Researcher: The target is a minor tail protein from an unclassified Caudoviricetes phage, and the binder is a nanobody, each numbered sequentially along its chain.

Target: MTRTTIVDVRRVFTERYVSQLQTLGYPTDGLSLERTESRAFIVVDDNDDRRPGPGVVGNGMEAGMIGGTAAEAYETLVTIAKTLEFAGGWMVQNAERVLR

Starting design: QVQLQESGGGLVQPGGSLRLSCAASGGSVNLGIMSWVRQAPGEGREWVSSIVGPDARTFYADSVKGRFTIARDNVKNTLYLLMDSLKSDDTAVYYCAKARLDLAFRIVVHWGQGTQVTVSS

The two are predicted to dock like this:
């Protein structure tokens, strides 16, 4: 059985989460995937004030937390990315209505 | 703030060609949905073409497929519409538009001022 690794988390962050935000027009220069001292994963946006990345629910002690393990962080990013992909697909399919 | 400035419109004979440009500032032409939309006198706006995201996927209205090409230049931050085989039905004001989704998942659209294209003999 293949375990989820930090490489997998970095890949889904770059290839799905960030990529889909770019499709939606979000400025991504300030986004980063970081590790806390306890080795948890966080996604933050430093573009203005430091804040949780888009779609991240900051309920923990560390703003932007997406998971305590690679597997949890991976699934959180996939879930957010699917929501963003749905919104992006809708915008493309409804281009005339969107551009009114 | 995103600002869009169109240019390149003019008078052309049927069968002719034009290249429209849309210079963008305050946002990258690689981000969101960049589009051309046209409006003929007395008519509603008609979507013409879009180029989407970093993958540069392109989409065209049936009325312009095979005649128009949407492109962008990331260095100049400029969107283009290359129009070939122009017909009188293509006469319109052509607008550049950028659509994006904000943090509240609301659609925000930025418009240019438009450039007139007139196709007549």
């Amino acid at each position: 059985m293949t375990r989820t690794t930090i490489v997998d988390v970095r890949r889904v962050f770059t290839e799905r989460y960030v990529s889909q935000l770019q499709t939606l027009g979000y400025p991504t220069d300030g986004l980063s995937l970081e590790r806390t001292e306890s080795r948890a994963f966080i996604v933050v946006d430093d573009n203005d004030d430091r804040r949780p990345g888009p779609g991240v629910v900051g309920n923990g002690m560390e703003a932007g937390m997406i998971g305590g393990t690679a597997a949890e962080a991976y699934e959180t990013l996939v879930t957010i990315a699917k929501t963003l992909e749905f919104a992006g697909g809708w915008m493309v399919q409804n281009a005339e209505r969107v551009l009114r | 703030q995103v600002q869009l400035q169109e240019s390149g419109g003019g008078l052309v004979q049927p069968g002719g060609s034009l290249r429209l440009s849309c210079a963008a500032s305050g946002g990258s032409v690689n981000l969101g949905i960049m589009s051309w939309v046209r409006q003929a006198p007395g008519e509603g706006r008609e979507w013409v073409s879009s180029i989407v995201g970093p993958d540069a996927r392109t989409f065209y209205a049936d009325s312009v497929k095979g005649r128009f090409t949407i492109a962008r230049d990331n260095v100049k931050n400029t969107l283009y519409l290359l129009m070939d085989s122009l017909k009188s039905d293509d006469t319109a004001v052509y607008y550049c538009a950028k659509a994006r989704l904000d943090l509240a998942f609301r659609i925000v659209v930025h418009w240019g001022q438009g450039t007139q294209v007139t196709v007549s003999s």

How does the nanobody sit?

Modeller: It covers two mostly helical stretches of the target. CDR1 lies against target Q22, T23 and G25 and reaches M91 and V92, while CDR2 touches Q22 and V92. CDR3 spans from target L24 and Y26 to the hydrophobic L84, W90, M91, V98 and L99, and the framework meets A95, E96 and L99. All structures and effects on binding here are computed, not measured. Each mutant is compared with the reference, the best design so far.

Researcher: Binder G32, in CDR1, forms backbone hydrogen bonds with target Q22 and T23. What does G32H do?

Modeller: It is predicted to be harmful, and the mutant cannot be placed reliably on the target. With the two backbones so close, there is probably little room for a side chain.

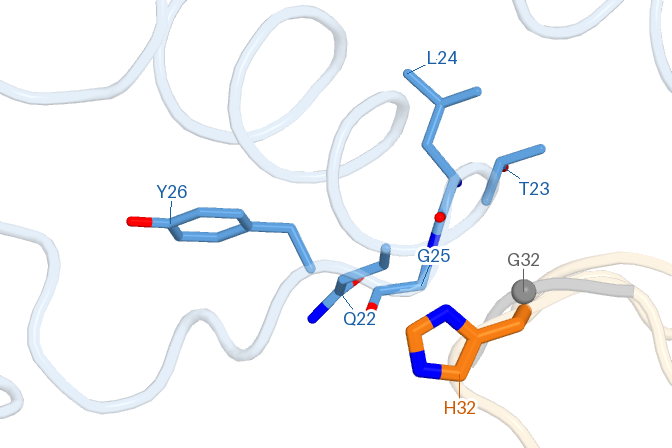
G32H laid onto the reference pose, with the old residue gray, the new one orange and target Q22 through Y26 blue. In every panel, a dashed line is a polar contact in that particular model; the text follows the consensus of the predictions, so the two can differ.

Researcher: Its neighbour L31 rests against target Q22 and G25. How does L31V fare?

Modeller: It scores below the reference, and its binding position is uncertain. Valine is still hydrophobic, so the surface here may need leucine's particular reach and shape.

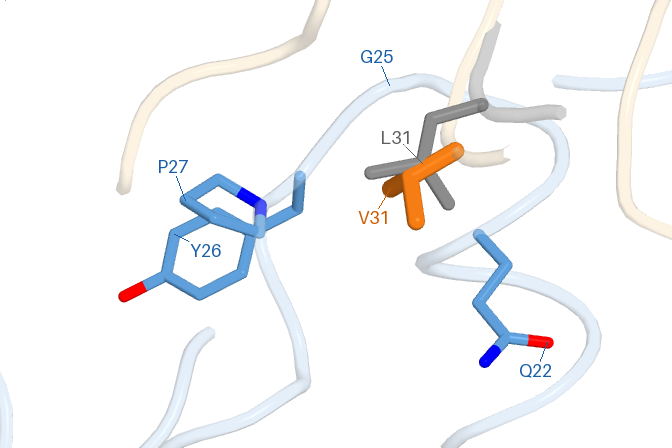
L31V beside target Q22, G25, Y26 and P27.

Researcher: What about G32Q, at the glycine bonded to target Q22 and T23?

Modeller: This replacement is predicted to be harmful too. No dependable arrangement emerges, which suggests that even a flexible side chain is hard to accommodate.

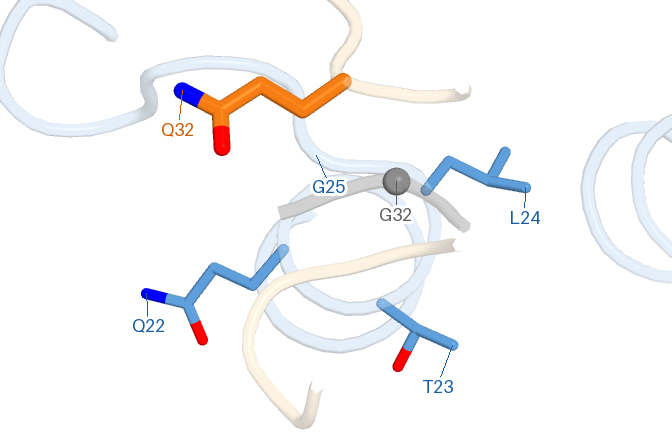
G32Q with target Q22, T23, L24 and G25.

Researcher: Binder R100, in CDR3, contacts target G25. What happens with R100Q?

Modeller: The mutant scores below the starting design, which remains the reference. Arginine's contact with G25 may matter in this design, but the mutant's placement is too uncertain to establish that.

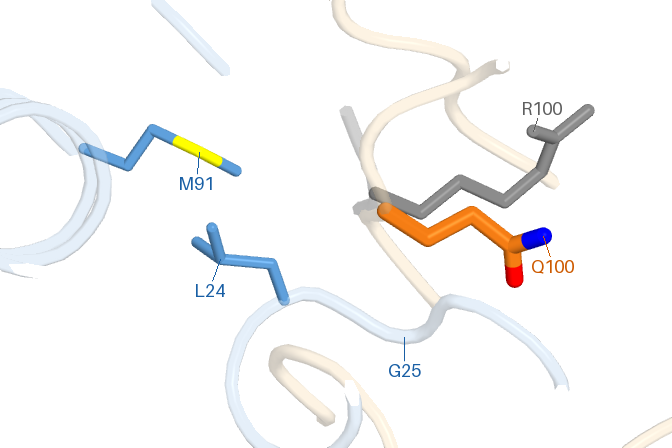
R100Q near target L24, G25 and M91.

Researcher: Binder I33, in CDR1, sits on target M91 and V92. And I33L?

Modeller: It scores far above the start and becomes the reference. L33 contacts target M91 and A95, and binder P54 gains target S19. Leucine has the same atoms as isoleucine but branches farther from the backbone, which probably suits this hydrophobic helix face better.

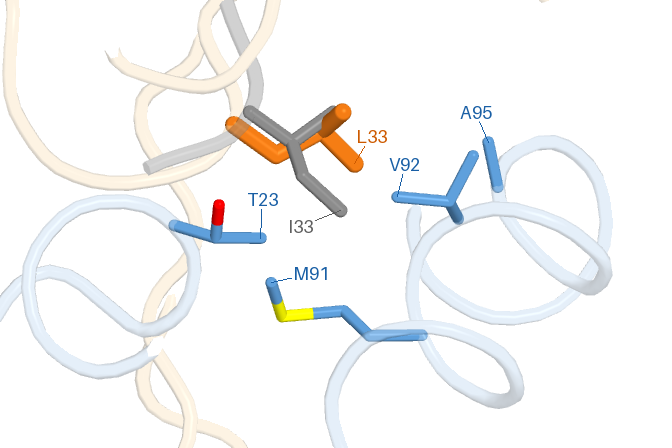
I33L with target T23, M91, V92 and A95.

Researcher: With L33 in place, binder G32 bonds to the backbone of target Q22. How does G32L compare?

Modeller: It scores far below the new reference, with no trustworthy bound structure. A hydrophobic side chain fails as the polar ones do, pointing to a need for glycine's small size or backbone freedom.

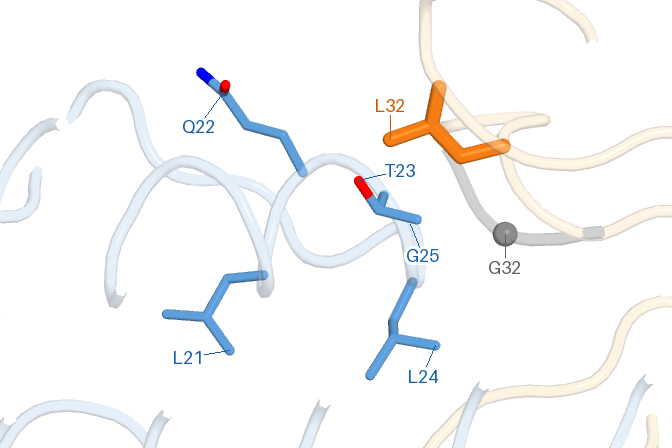
G32L beside target L21 through G25.

Researcher: Binder L31 now touches target Q22, G25, Y26 and P27. What does L31F do?

Modeller: It is predicted to be very harmful. F31 keeps Q22 and G25 but loses Y26 and P27. Binder G32 gains a backbone bond to target T23, while binder P54 leaves S19. The rigid ring probably fits the target loop poorly, so more bulk brings less contact.

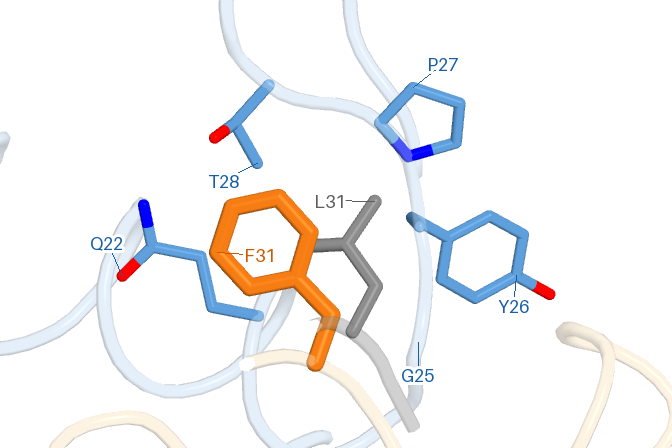
L31F with target Q22 and G25 through T28.

Researcher: And L31I, replacing that same leucine against target Q22 and the loop from G25 to P27?

Modeller: That also scores far below the reference. I31 likewise reaches only Q22 and G25. Since size is unchanged, the likely cause is branching next to the backbone, a feature valine shares.

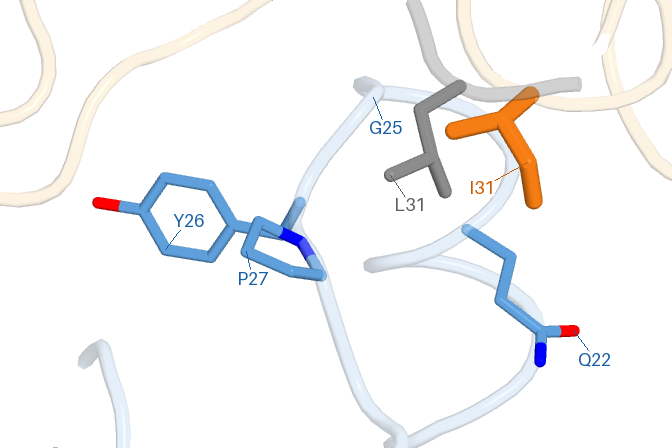
L31I beside target Q22, G25, Y26 and P27.

Researcher: Binder A99, in CDR3, only grazes target M91, V98 and L99. What comes of A99L?

Modeller: It is predicted to be helpful and is carried forward. The new leucine lies against target A95 and L99, probably filling space that alanine leaves open. Elsewhere, binder L33 gains target V92, binder L101 gains target M91, and framework R45 meets target R100.

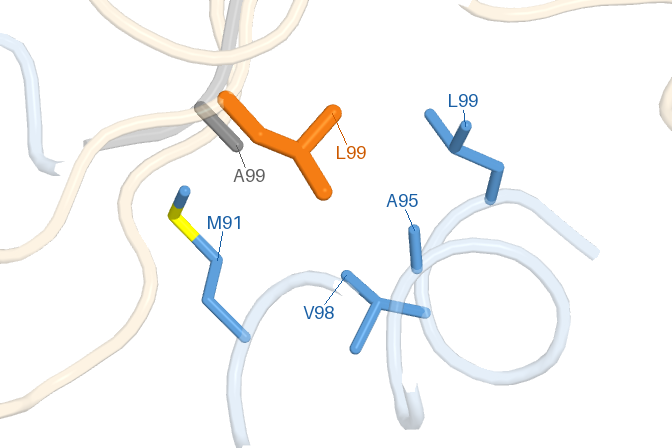
Binder A99L with target M91, A95, V98 and L99.

Researcher: Binder V109, also in CDR3, now just brushes target V98 and L99. How about V109Y?

Modeller: The mutant scores far below the reference. Tyrosine contacts both residues and hydrogen bonds to the V98 backbone, but binder L99 loses target A95. The large ring may make its own contacts at the expense of the surrounding fit.

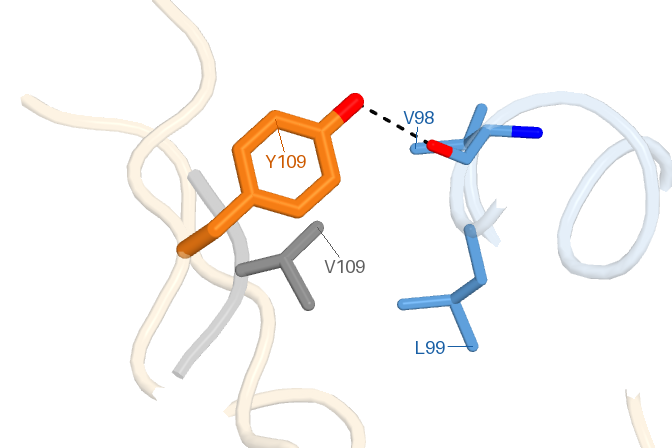
V109Y beside target V98 and L99.

Researcher: Binder I107 lies against target W90, M91 and V98. What does I107P do?

Modeller: It scores above the reference and takes its place. P107 keeps only W90. Binder L99 trades target L99 for M91, and binder V109 picks up target L99. Proline may stiffen CDR3 in a useful shape, or its compact ring may let the neighbours settle more closely.

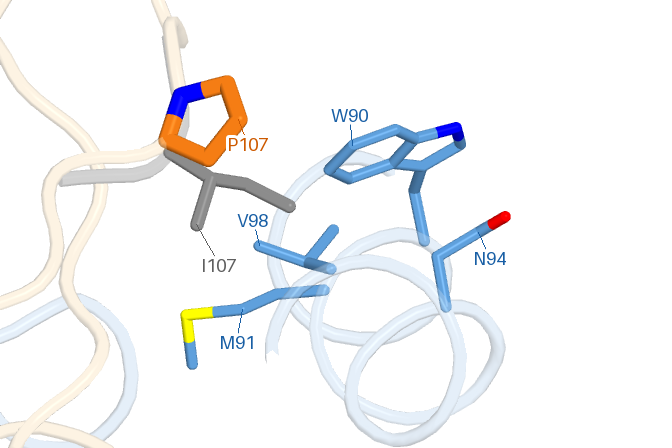
I107P with target W90, M91, N94 and V98.

Researcher: In CDR2, binder P54 touches target S19. What is the effect of P54S?

Modeller: It is predicted to be harmful. Serine contacts target Q22 and T23, hydrogen bonding to T23. Binder V52 shifts from target V92 to T23, and binder L33 loses V92 and A95. The new polar bond apparently does not repay the lost hydrophobic packing.

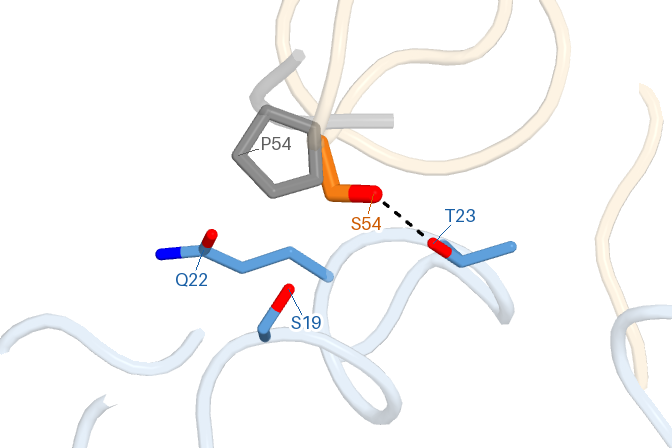
P54S near target S19, Q22 and T23.

Researcher: Binder R100 now has only glancing contact with target L24, G25 and M91. What about R100K?

Modeller: It is predicted to be harmless, scoring about level, so the reference stays. Lysine keeps the positive charge and skims the same residues, so probably little changes at the interface.

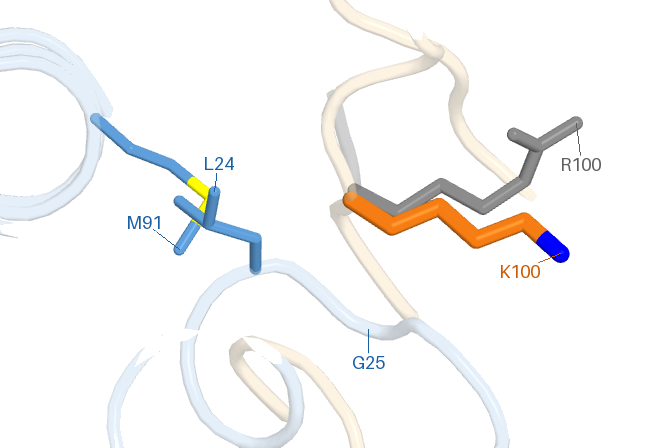
R100K with target L24, G25 and M91.

Researcher: Binder G32 still bonds to the backbone of target Q22. How does G32H fare on this reference?

Modeller: It scores far below, again without a reliable placement. The improvements elsewhere do not seem to relax the need for glycine.

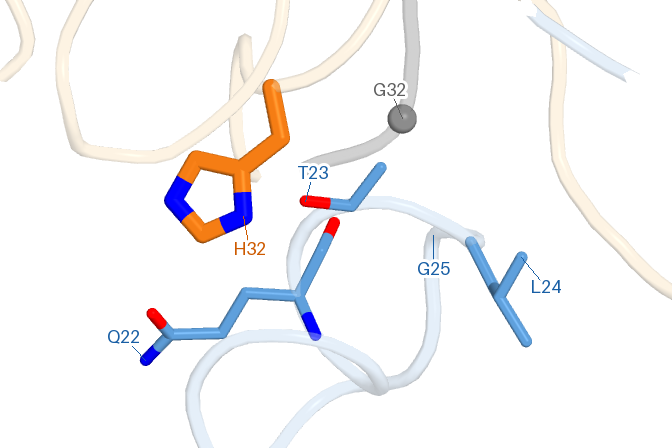
G32H laid onto the reference pose, beside target Q22 through G25.

Researcher: And R100Q here, where the arginine only skims target L24, G25 and M91?

Modeller: This time it is predicted to be harmless, though no improvement, and arginine stays. Glutamine makes the same faint contacts, so the charge looks dispensable. Its cost in the starting design may reflect arginine's closer contact with G25 there: a replacement's effect can depend on the rest of the binder.

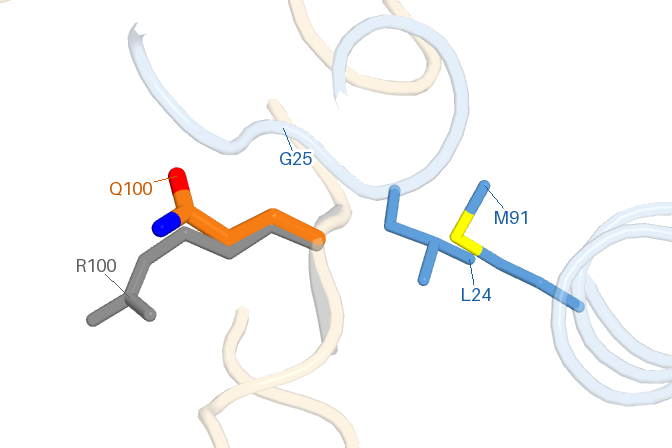
R100Q beside target L24, G25 and M91.

Researcher: Returning to binder P54, against target S19, what does P54K do?

Modeller: It scores below the reference. Lysine keeps S19 and adds contact and a hydrogen bond with target Q22. Yet, as with serine, binder L33 loses target V92 and A95, and binder V52 loses V92. The shared losses suggest that proline holds CDR2 in a shape that supports this packing.

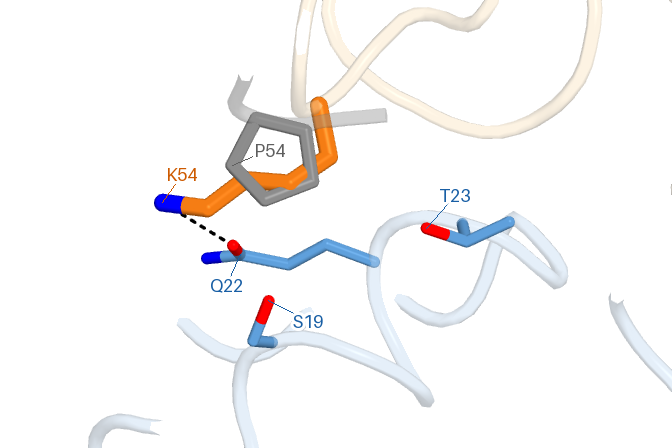
P54K with target S19, Q22 and T23.

Researcher: Binder V109 now rests on target L99. What happens with V109Y alongside P107?

Modeller: It is predicted to be very harmful. Tyrosine touches target V98 and L99, but binder V37 loses target L99 and binder P107 loses W90. In both backgrounds other contacts give way, so the ring is probably too bulky here.

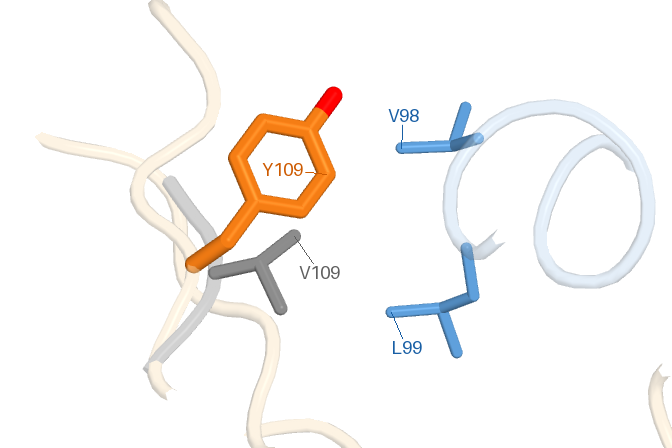
V109Y near target V98 and L99.

Researcher: Which design is best overall?

Modeller: The one carrying I33L, A99L and I107P. It scores far above the start, and its interface is predicted with confidence.

Final design: QVQLQESGGGLVQPGGSLRLSCAASGGSVNLGLMSWVRQAPGEGREWVSSIVGPDARTFYADSVKGRFTIARDNVKNTLYLLMDSLKSDDTAVYYCAKLRLDLAFRPVVHWGQGTQVTVSS

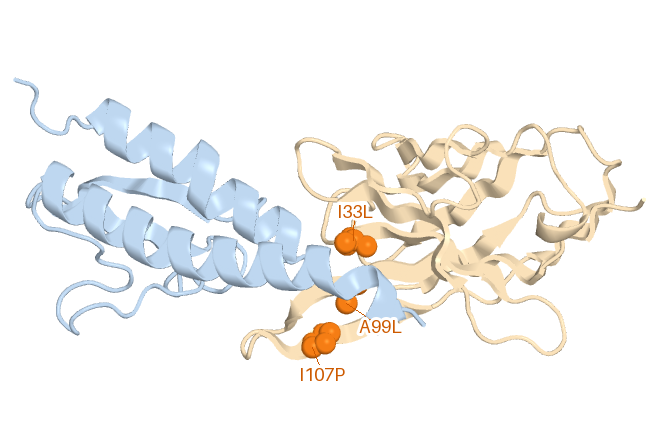
The final complex, with the target pale blue, the binder pale orange and the side chains changed by I33L, A99L and I107P as orange spheres.

Researcher: What does this target want from a binder?

Modeller: The predictions favor closely fitted hydrophobic side chains along the target helix from W90 to L99. That means leucine at binder 33 against V92 and A95, leucine at binder 99 against M91 and A95, proline at 107 against W90, and a compact valine at 109 against target L99. Binder V37, V52, F59 and W111 also cover this face, though no mutant tests them.

Around target Q22 to P27, they favor leucine at binder 31 and glycine at 32, whose backbone bonds to Q22, with proline at 54 beside target S19. Binder L101, D102 and L103, also untested, add hydrogen bonds to target L24 and Y26. Binder position 100 tolerates lysine or glutamine in the final design.

The predictions argue against adding a side chain at 32, reshaping the leucine at 31, putting tyrosine at 109, or trading P54 for a polar residue. Here, a new hydrogen bond does not appear to compensate for disturbing the hydrophobic fit.